A phenylalanine next to the C-terminus, flanked by a tryptophan and a serine, was the most distinctive residue of the site on this Streptococcus bacteriocin immunity protein. The binder was an antibody Fv, with chains VH and VL. None of its variants was made or assayed, so every structure and binding effect here is a prediction.

Target sequence: MMKRKVDEEFLDLLTKVQQIESVQKDKEFYDLISLAADKIQKGANSDIEIMRLGSFINKYLVSNPSQELVDLQLFMQKRANRYKGWLNVTGWFS

Starting Fv: VH: QITLKESGPTLVKPTQTLTLTCTVSGFSLTEKAVHWIRQPPGKALEWLGVINSDDEKAYNAAFMSRLTITKDNSKNQVVLTMNNMDPVDTATYYCARIYPAYNAFSYWGQGTLVTVSS VL: DIQMTQSPSSLSASVGDRVTITCKASQDILAALAWYQQKPGKAPKLLIYDASYRATGVPDRFSGSGYGTDFTFTISSLQPEDIATYFCQQNFSPPLTFGQGTKLEIK

Here is the predicted structure of the unmutated complex.
Amino acid sequence: MMKRKVDEEFLDLLTKVQQIESVQKDKEFYDLISLAADKIQKGANSDIEIMRLGSFINKYLVSNPSQELVDLQLFMQKRANRYKGWLNVTGWFS
Amino acid sequence: QITLKESGPTLVKPTQTLTLTCTVSGFSLTEKAVHWIRQPPGKALEWLGVINSDDEKAYNAAFMSRLTITKDNSKNQVVLTMNNMDPVDTATYYCARIYPAYNAFSYWGQGTLVTVSS
Amino acid sequence: DIQMTQSPSSLSASVGDRVTITCKASQDILAALAWYQQKPGKAPKLLIYDASYRATGVPDRFSGSGYGTDFTFTISSLQPEDIATYFCQQNFSPPLTFGQGTKLEIK
């Protein structure tokens, strides 16, 4: 398994979000999180997955507040400075 | 099970207003965005705009002066209105939806060809 | 706006051939690129998302690669049913933009 410490932290946060009951009831959001977690487990670049997920998490949080989602959002914001343009396209547009 | 279907006139005269309706099934317009995309014959697809779950809108700047997208959540309908049609606007018009996990257009309507001619 | 430039515009190949199509973005789009297949009179069908991942149900002869500005789409062994136009699309920044397409024919 090719994991760095940042990948392990990201994966832990994604896994906690997968366990939220409201997330499990939202098939398309669950698939989004699960696919990202699977990619990270298989060695994908966490920074790319952070860029893809950012605006989806932001939008989902507005209607589905939870500590797990806040923790994930804060982790992602700390790492996502260069790529904010992509974040605006992904969640808002789906 | 997710479907989108465009409907409306197939012939429009220059200067007239085009109105197309996208009827959706298998998802709620209160939860998902719907995009309009067109394809002139033999040419590249052109993204026109989007209306999201919160009724927020974004338009391609090339069209935004004559383009309006609205929706009726209870009727599962998204409506494209484009003013002042010209023969260069002849195209197949699609409504489409992104699958979030792929962040790409997995769901498309069949498209409707709109011809703008005198 | 981000321009997507495909090459070649058309190509003709035999069944069993390896086919390669390229797409170049006018600015860095990371991996925010999809590939679609479109048959005449039909809506586009998604094949590849995020530059390199196959959508569900897409045969493994279809693949994609690239990062940044230069992207490649490959059909490893061309089949008769692969006659179509193929095009890329960036989803990095609005307006969403598409390549002009590559028309693929079989000899």

Residues are numbered sequentially along each chain. In the starting model, both antibody chains surrounded target Phe93, while CDR-H3 lay against the target helix bearing Glu28, Asp31 and Leu35. Each trial was compared with the parent sequence, the best design up to that point.

In trial 1, VH Tyr99Arg was predicted to diminish binding greatly. The tyrosine had rested against target Glu28 and hydrogen-bonded to Asp31, whereas the arginine variant could not be placed reliably. A positive charge might seem suited to these acidic neighbours, but it apparently could not replace the ring and its hydroxyl.

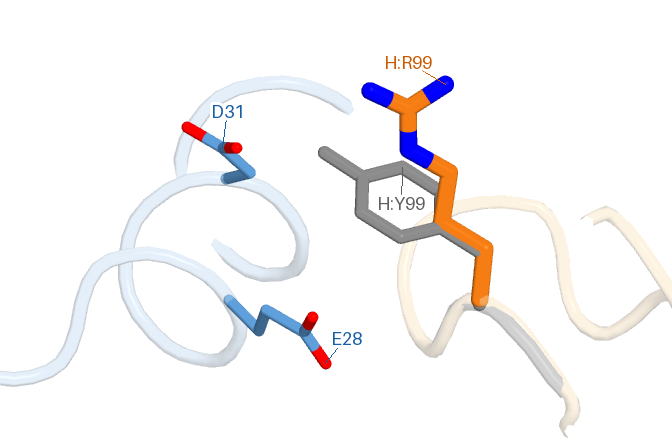
VH Tyr99Arg laid onto the parent pose, with the old side chain gray, the new one orange, and target Glu28 and Asp31 blue. The close-ups each come from a single predicted structure, whose polar contacts are dashed; only those that persist from model to model count as bonds in the text.

With VL Tyr53Ala in trial 2, computed binding went down. This CDR-L2 tyrosine had lain against target Lys39, and the variant's pose was uncertain. An aromatic ring can cover the hydrocarbon stem of a lysine, which alanine was probably too short to do.

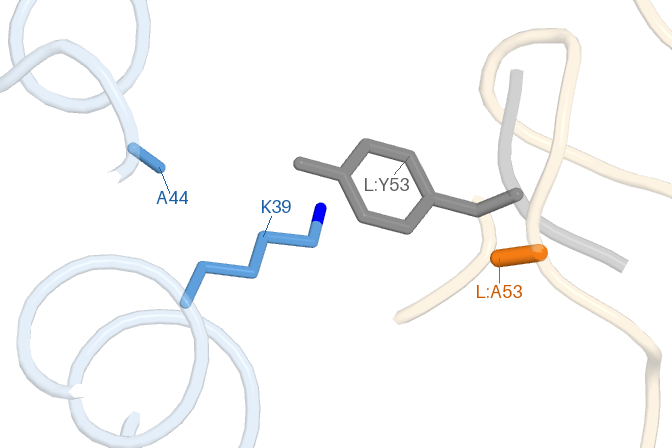
VL Tyr53Ala with target Lys39 and Ala44.

Trial 3, VH Ala101Tyr, was predicted to impair binding severely. The alanine, in CDR-H3, had sat directly against target Asp31. No dependable pose emerged for the variant, but a likely explanation was that the helix left too little room for a ring.

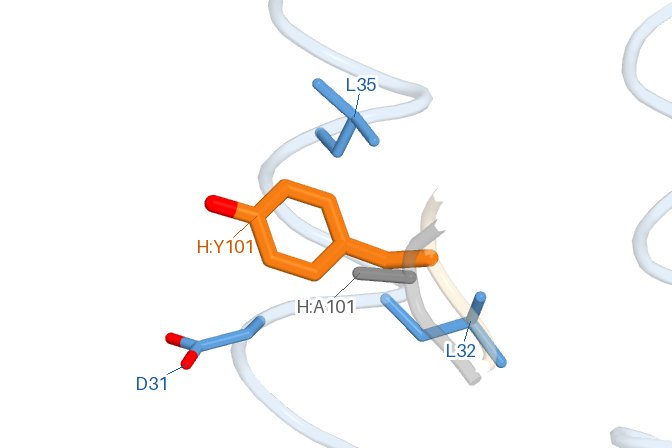
VH Ala101Tyr with target Asp31, Leu32 and Leu35.

VL Phe92Met, in trial 4, left computed binding essentially unchanged. Both side chains reached from CDR-L3 to target Trp86, suggesting that a flexible hydrophobic group served about as well as an aromatic one. The parent sequence kept its phenylalanine.

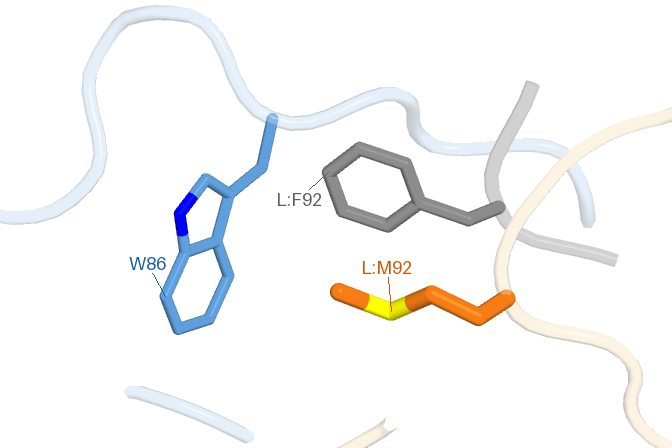
VL Phe92Met with target Trp86.

Trial 5 introduced VH Ile98Ser, and computed binding went down sharply. The isoleucine had contacted target Phe93 and Ser94 from CDR-H3, while the serine variant had no well-defined pose. A small polar side chain presumably withdrew the nonpolar surface that supported the target's C-terminus.

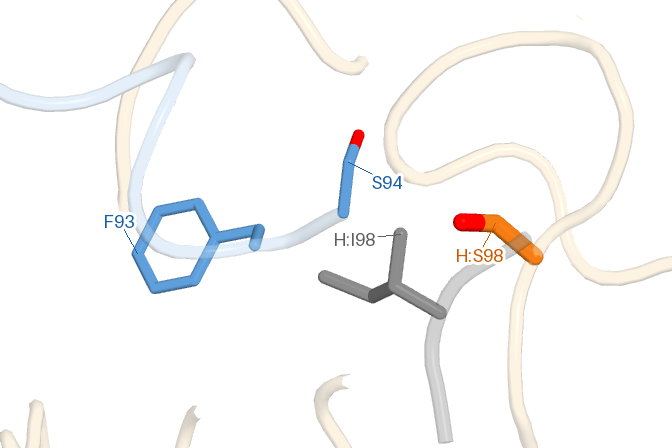
VH Ile98Ser with target Phe93 and Ser94.

In trial 6, VH Ala101Trp + VL Tyr53Trp was predicted to diminish binding greatly. The original residues had touched target Asp31 and Lys39, respectively, and neither tryptophan could be located with confidence. Crowding at VH position 101 would agree with trial 3, although the effects of the two substitutions could not be separated.

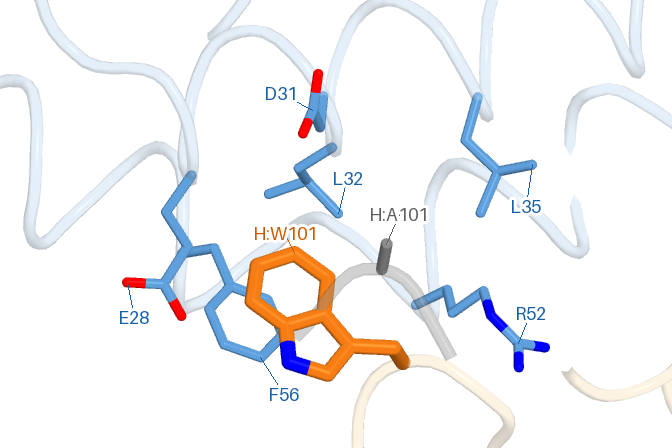
VH Ala101Trp with target residues including Glu28, Asp31, Leu35 and Phe56.

VL Tyr53His, in trial 7, was predicted to impair binding. Where tyrosine had met target Lys39, the contacts of histidine remained unresolved. Its smaller, more polar ring may have covered the lysine less well, implying that aromatic character alone was insufficient.

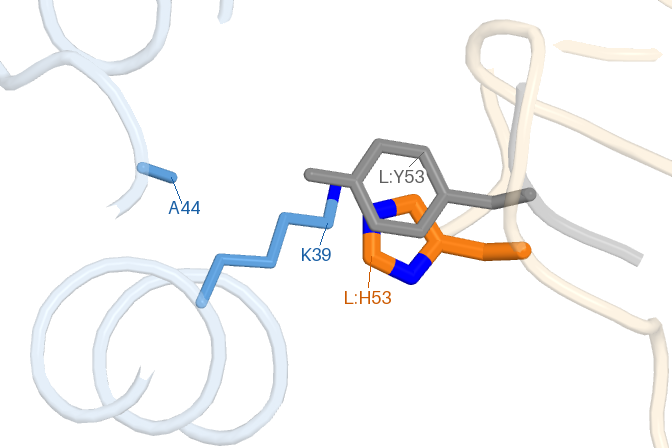
VL Tyr53His with target Lys39 and Ala44.

After VH Tyr99Met in trial 8, computed binding went down steeply. The variant gave no trustworthy pose. Methionine could in principle pack against target Glu28, but it had no hydroxyl to offer Asp31. Together with the arginine result, this suggested a need for tyrosine's flat shape, its hydrogen bond, or both.

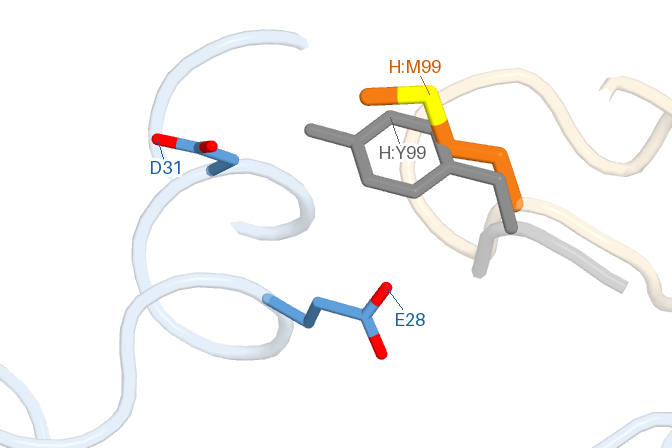
VH Tyr99Met with target Glu28 and Asp31.

Trial 9, VL Ala32Tyr, made little difference to predicted binding. The CDR-L1 alanine had touched target Trp86; tyrosine instead lay against target Arg52 and Asn88 and hydrogen-bonded to the Arg52 backbone. Contacts also shifted elsewhere: VH Asn52 exchanged packing on target Trp92 for a hydrogen bond to its backbone, and target Phe93 met VH Ala58 while leaving VH Trp47. Gains and losses may have cancelled, and the substitution was not retained.

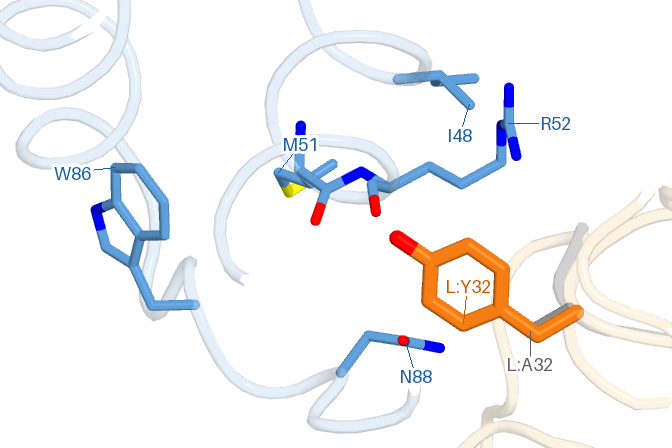
VL Ala32Tyr with target residues including Arg52, Trp86 and Asn88.

With VL Tyr53Asp in trial 10, computed binding went down. Aspartate might have turned the tyrosine's packing against target Lys39 into a salt bridge, but the model was too uncertain to show one. Like alanine and histidine, it offered less surface than tyrosine, and a complementary charge did not appear to compensate.

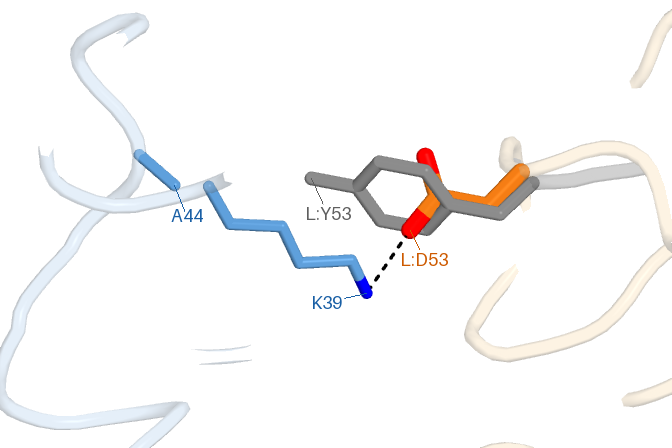
VL Tyr53Asp with target Lys39 and Ala44.

VH Tyr102Phe, in trial 11, left predicted binding about level. Either ring in this CDR-H3 position rested on target Leu35, so the hydroxyl seemed dispensable. VH Tyr99 added packing against target Asp31, while VL Tyr49 and VL Asp50 lost packing against target Leu35 and Arg52, respectively. The parent sequence was still the starting Fv.

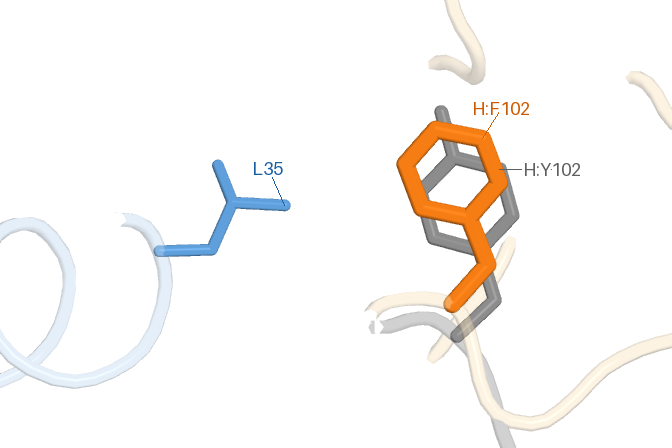
VH Tyr102Phe with target Leu35.

In trial 12, VH Glu56Phe was predicted to boost binding. The CDR-H2 glutamate had packed against target Trp92 and hydrogen-bonded to it, whereas the new ring met target Phe93. VH Ala58 also reached Phe93, and VH Asn103 gained a hydrogen bond to target Thr90 and contact with the target's own Phe56. In exchange, VH His35 and Trp47 stopped packing against target Phe93, and VH Val50 left target Trp92. A nonpolar ring probably suited this aromatic patch better than a carboxylate, which is costly to remove from water, though the wider rearrangement may have contributed. This variant became the parent sequence.

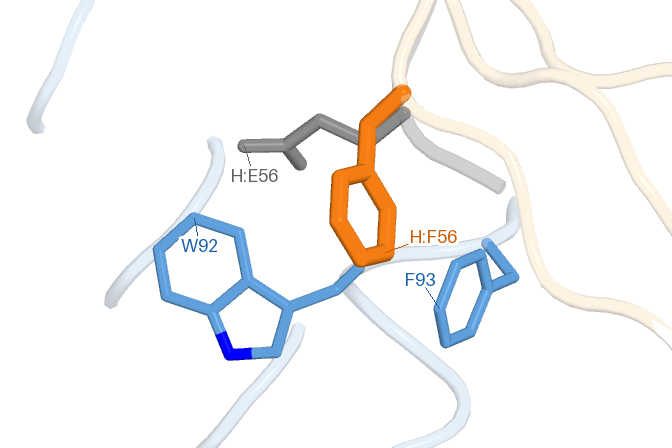
VH Glu56Phe with target Trp92 and Phe93.

Trial 13 combined VH Asn103Gly + VL Phe92Tyr, and computed binding went down sharply. The CDR-H3 asparagine had contacted target Phe56 and hydrogen-bonded to Thr90; glycine only grazed target Arg52 and Thr90. VL Phe92 had lain against target Leu87 in this parent, while tyrosine met Trp86. VH Phe56 also lost target Phe93 and VH Ile98 lost target Ser94, although some starting contacts returned. Given the earlier tolerance at VL position 92, removing the asparagine side chain and loosening its loop seemed the likelier cause, but neither substitution was examined alone. Both were discarded.

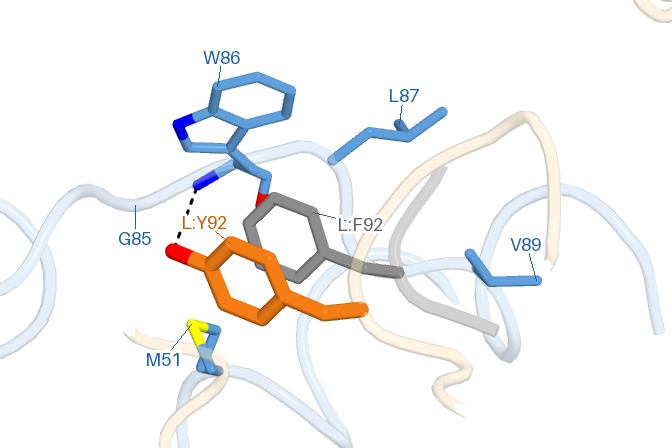
VL Phe92Tyr with target residues including Trp86, Leu87 and Val89.

VH Ala58Asn + VL Ala31Val, in trial 14, was predicted to improve binding. In CDR-H2, asparagine rested against target Phe93, as alanine had. In CDR-L1, valine just brushed target Ile48, where alanine had made no consistent contact. Slightly larger side chains may have fitted more closely, but these contacts did not clearly explain the gain or assign it to either substitution. Both passed into the parent sequence.

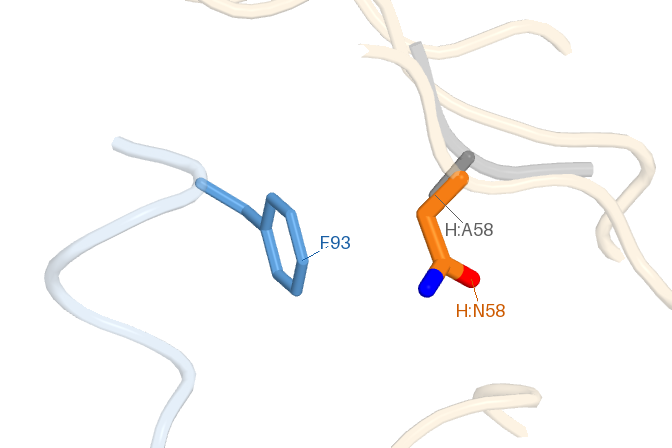
VH Ala58Asn with target Phe93.

In trial 15, VH Ala101Gln was predicted to impair binding severely. Alanine had still been tucked against target Asp31, and the glutamine variant could not be positioned with any certainty. A flexible polar side chain thus fared much as tyrosine had, pointing to size as the probable limit. Alanine was kept.

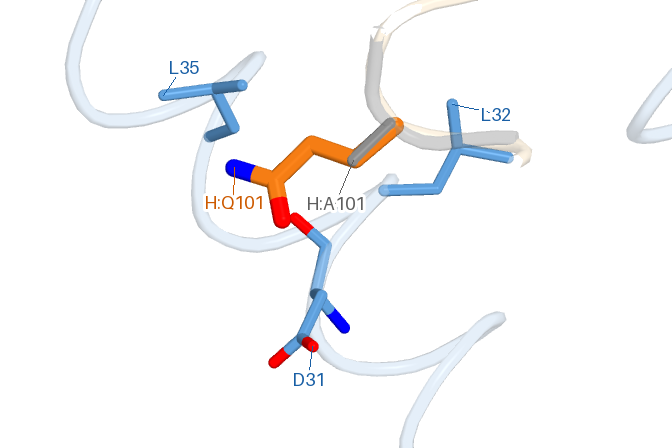
VH Ala101Gln laid onto the parent pose, with target Asp31, Leu32 and Leu35.

The best design overall was that of trial 14, carrying VH Glu56Phe + VH Ala58Asn + VL Ala31Val. Together these substitutions were predicted to improve binding greatly over the starting Fv, and the interface was modelled with moderate confidence.

Final Fv: VH: QITLKESGPTLVKPTQTLTLTCTVSGFSLTEKAVHWIRQPPGKALEWLGVINSDDFKNYNAAFMSRLTITKDNSKNQVVLTMNNMDPVDTATYYCARIYPAYNAFSYWGQGTLVTVSS VL: DIQMTQSPSSLSASVGDRVTITCKASQDILVALAWYQQKPGKAPKLLIYDASYRATGVPDRFSGSGYGTDFTFTISSLQPEDIATYFCQQNFSPPLTFGQGTKLEIK

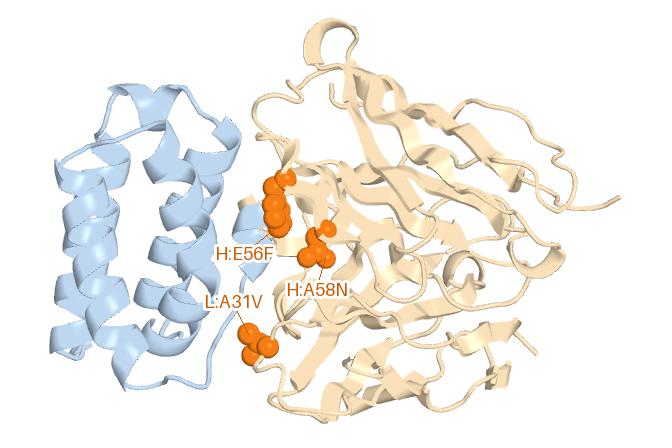
The final complex, with the target pale blue, the binder pale orange, and side chains that differ from the start as orange spheres.

The predictions favored a binder that enclosed target Phe93 in a largely nonpolar pocket. An aromatic ring at VH position 56 was preferred to glutamate, and it worked alongside VH Ala33, Val50 and Asn58 and VL Pro94. Hydrophobic VH Ile98 supported the neighbouring target Ser94. Along the helix from target Glu28 to Lys39, the favored pattern was tyrosine at VH 99, a small alanine at VH 101, either tyrosine or phenylalanine at VH 102, and the broad ring of tyrosine at VL 53.

Polar contacts completed the modelled interface. VH Asn103 hydrogen-bonded to target Thr90, VH Lys32 and Arg97 paired with target Glu28, and VL Asp50 paired with target Lys39 and Arg52, although these salt bridges were never varied. The predictions argued against adding bulk at VH 101, shrinking VH 98 or VL 53 and, less certainly, placing glycine at VH 103. They also disfavored giving up a well-packed tyrosine merely to set an opposite charge beside a charged target residue.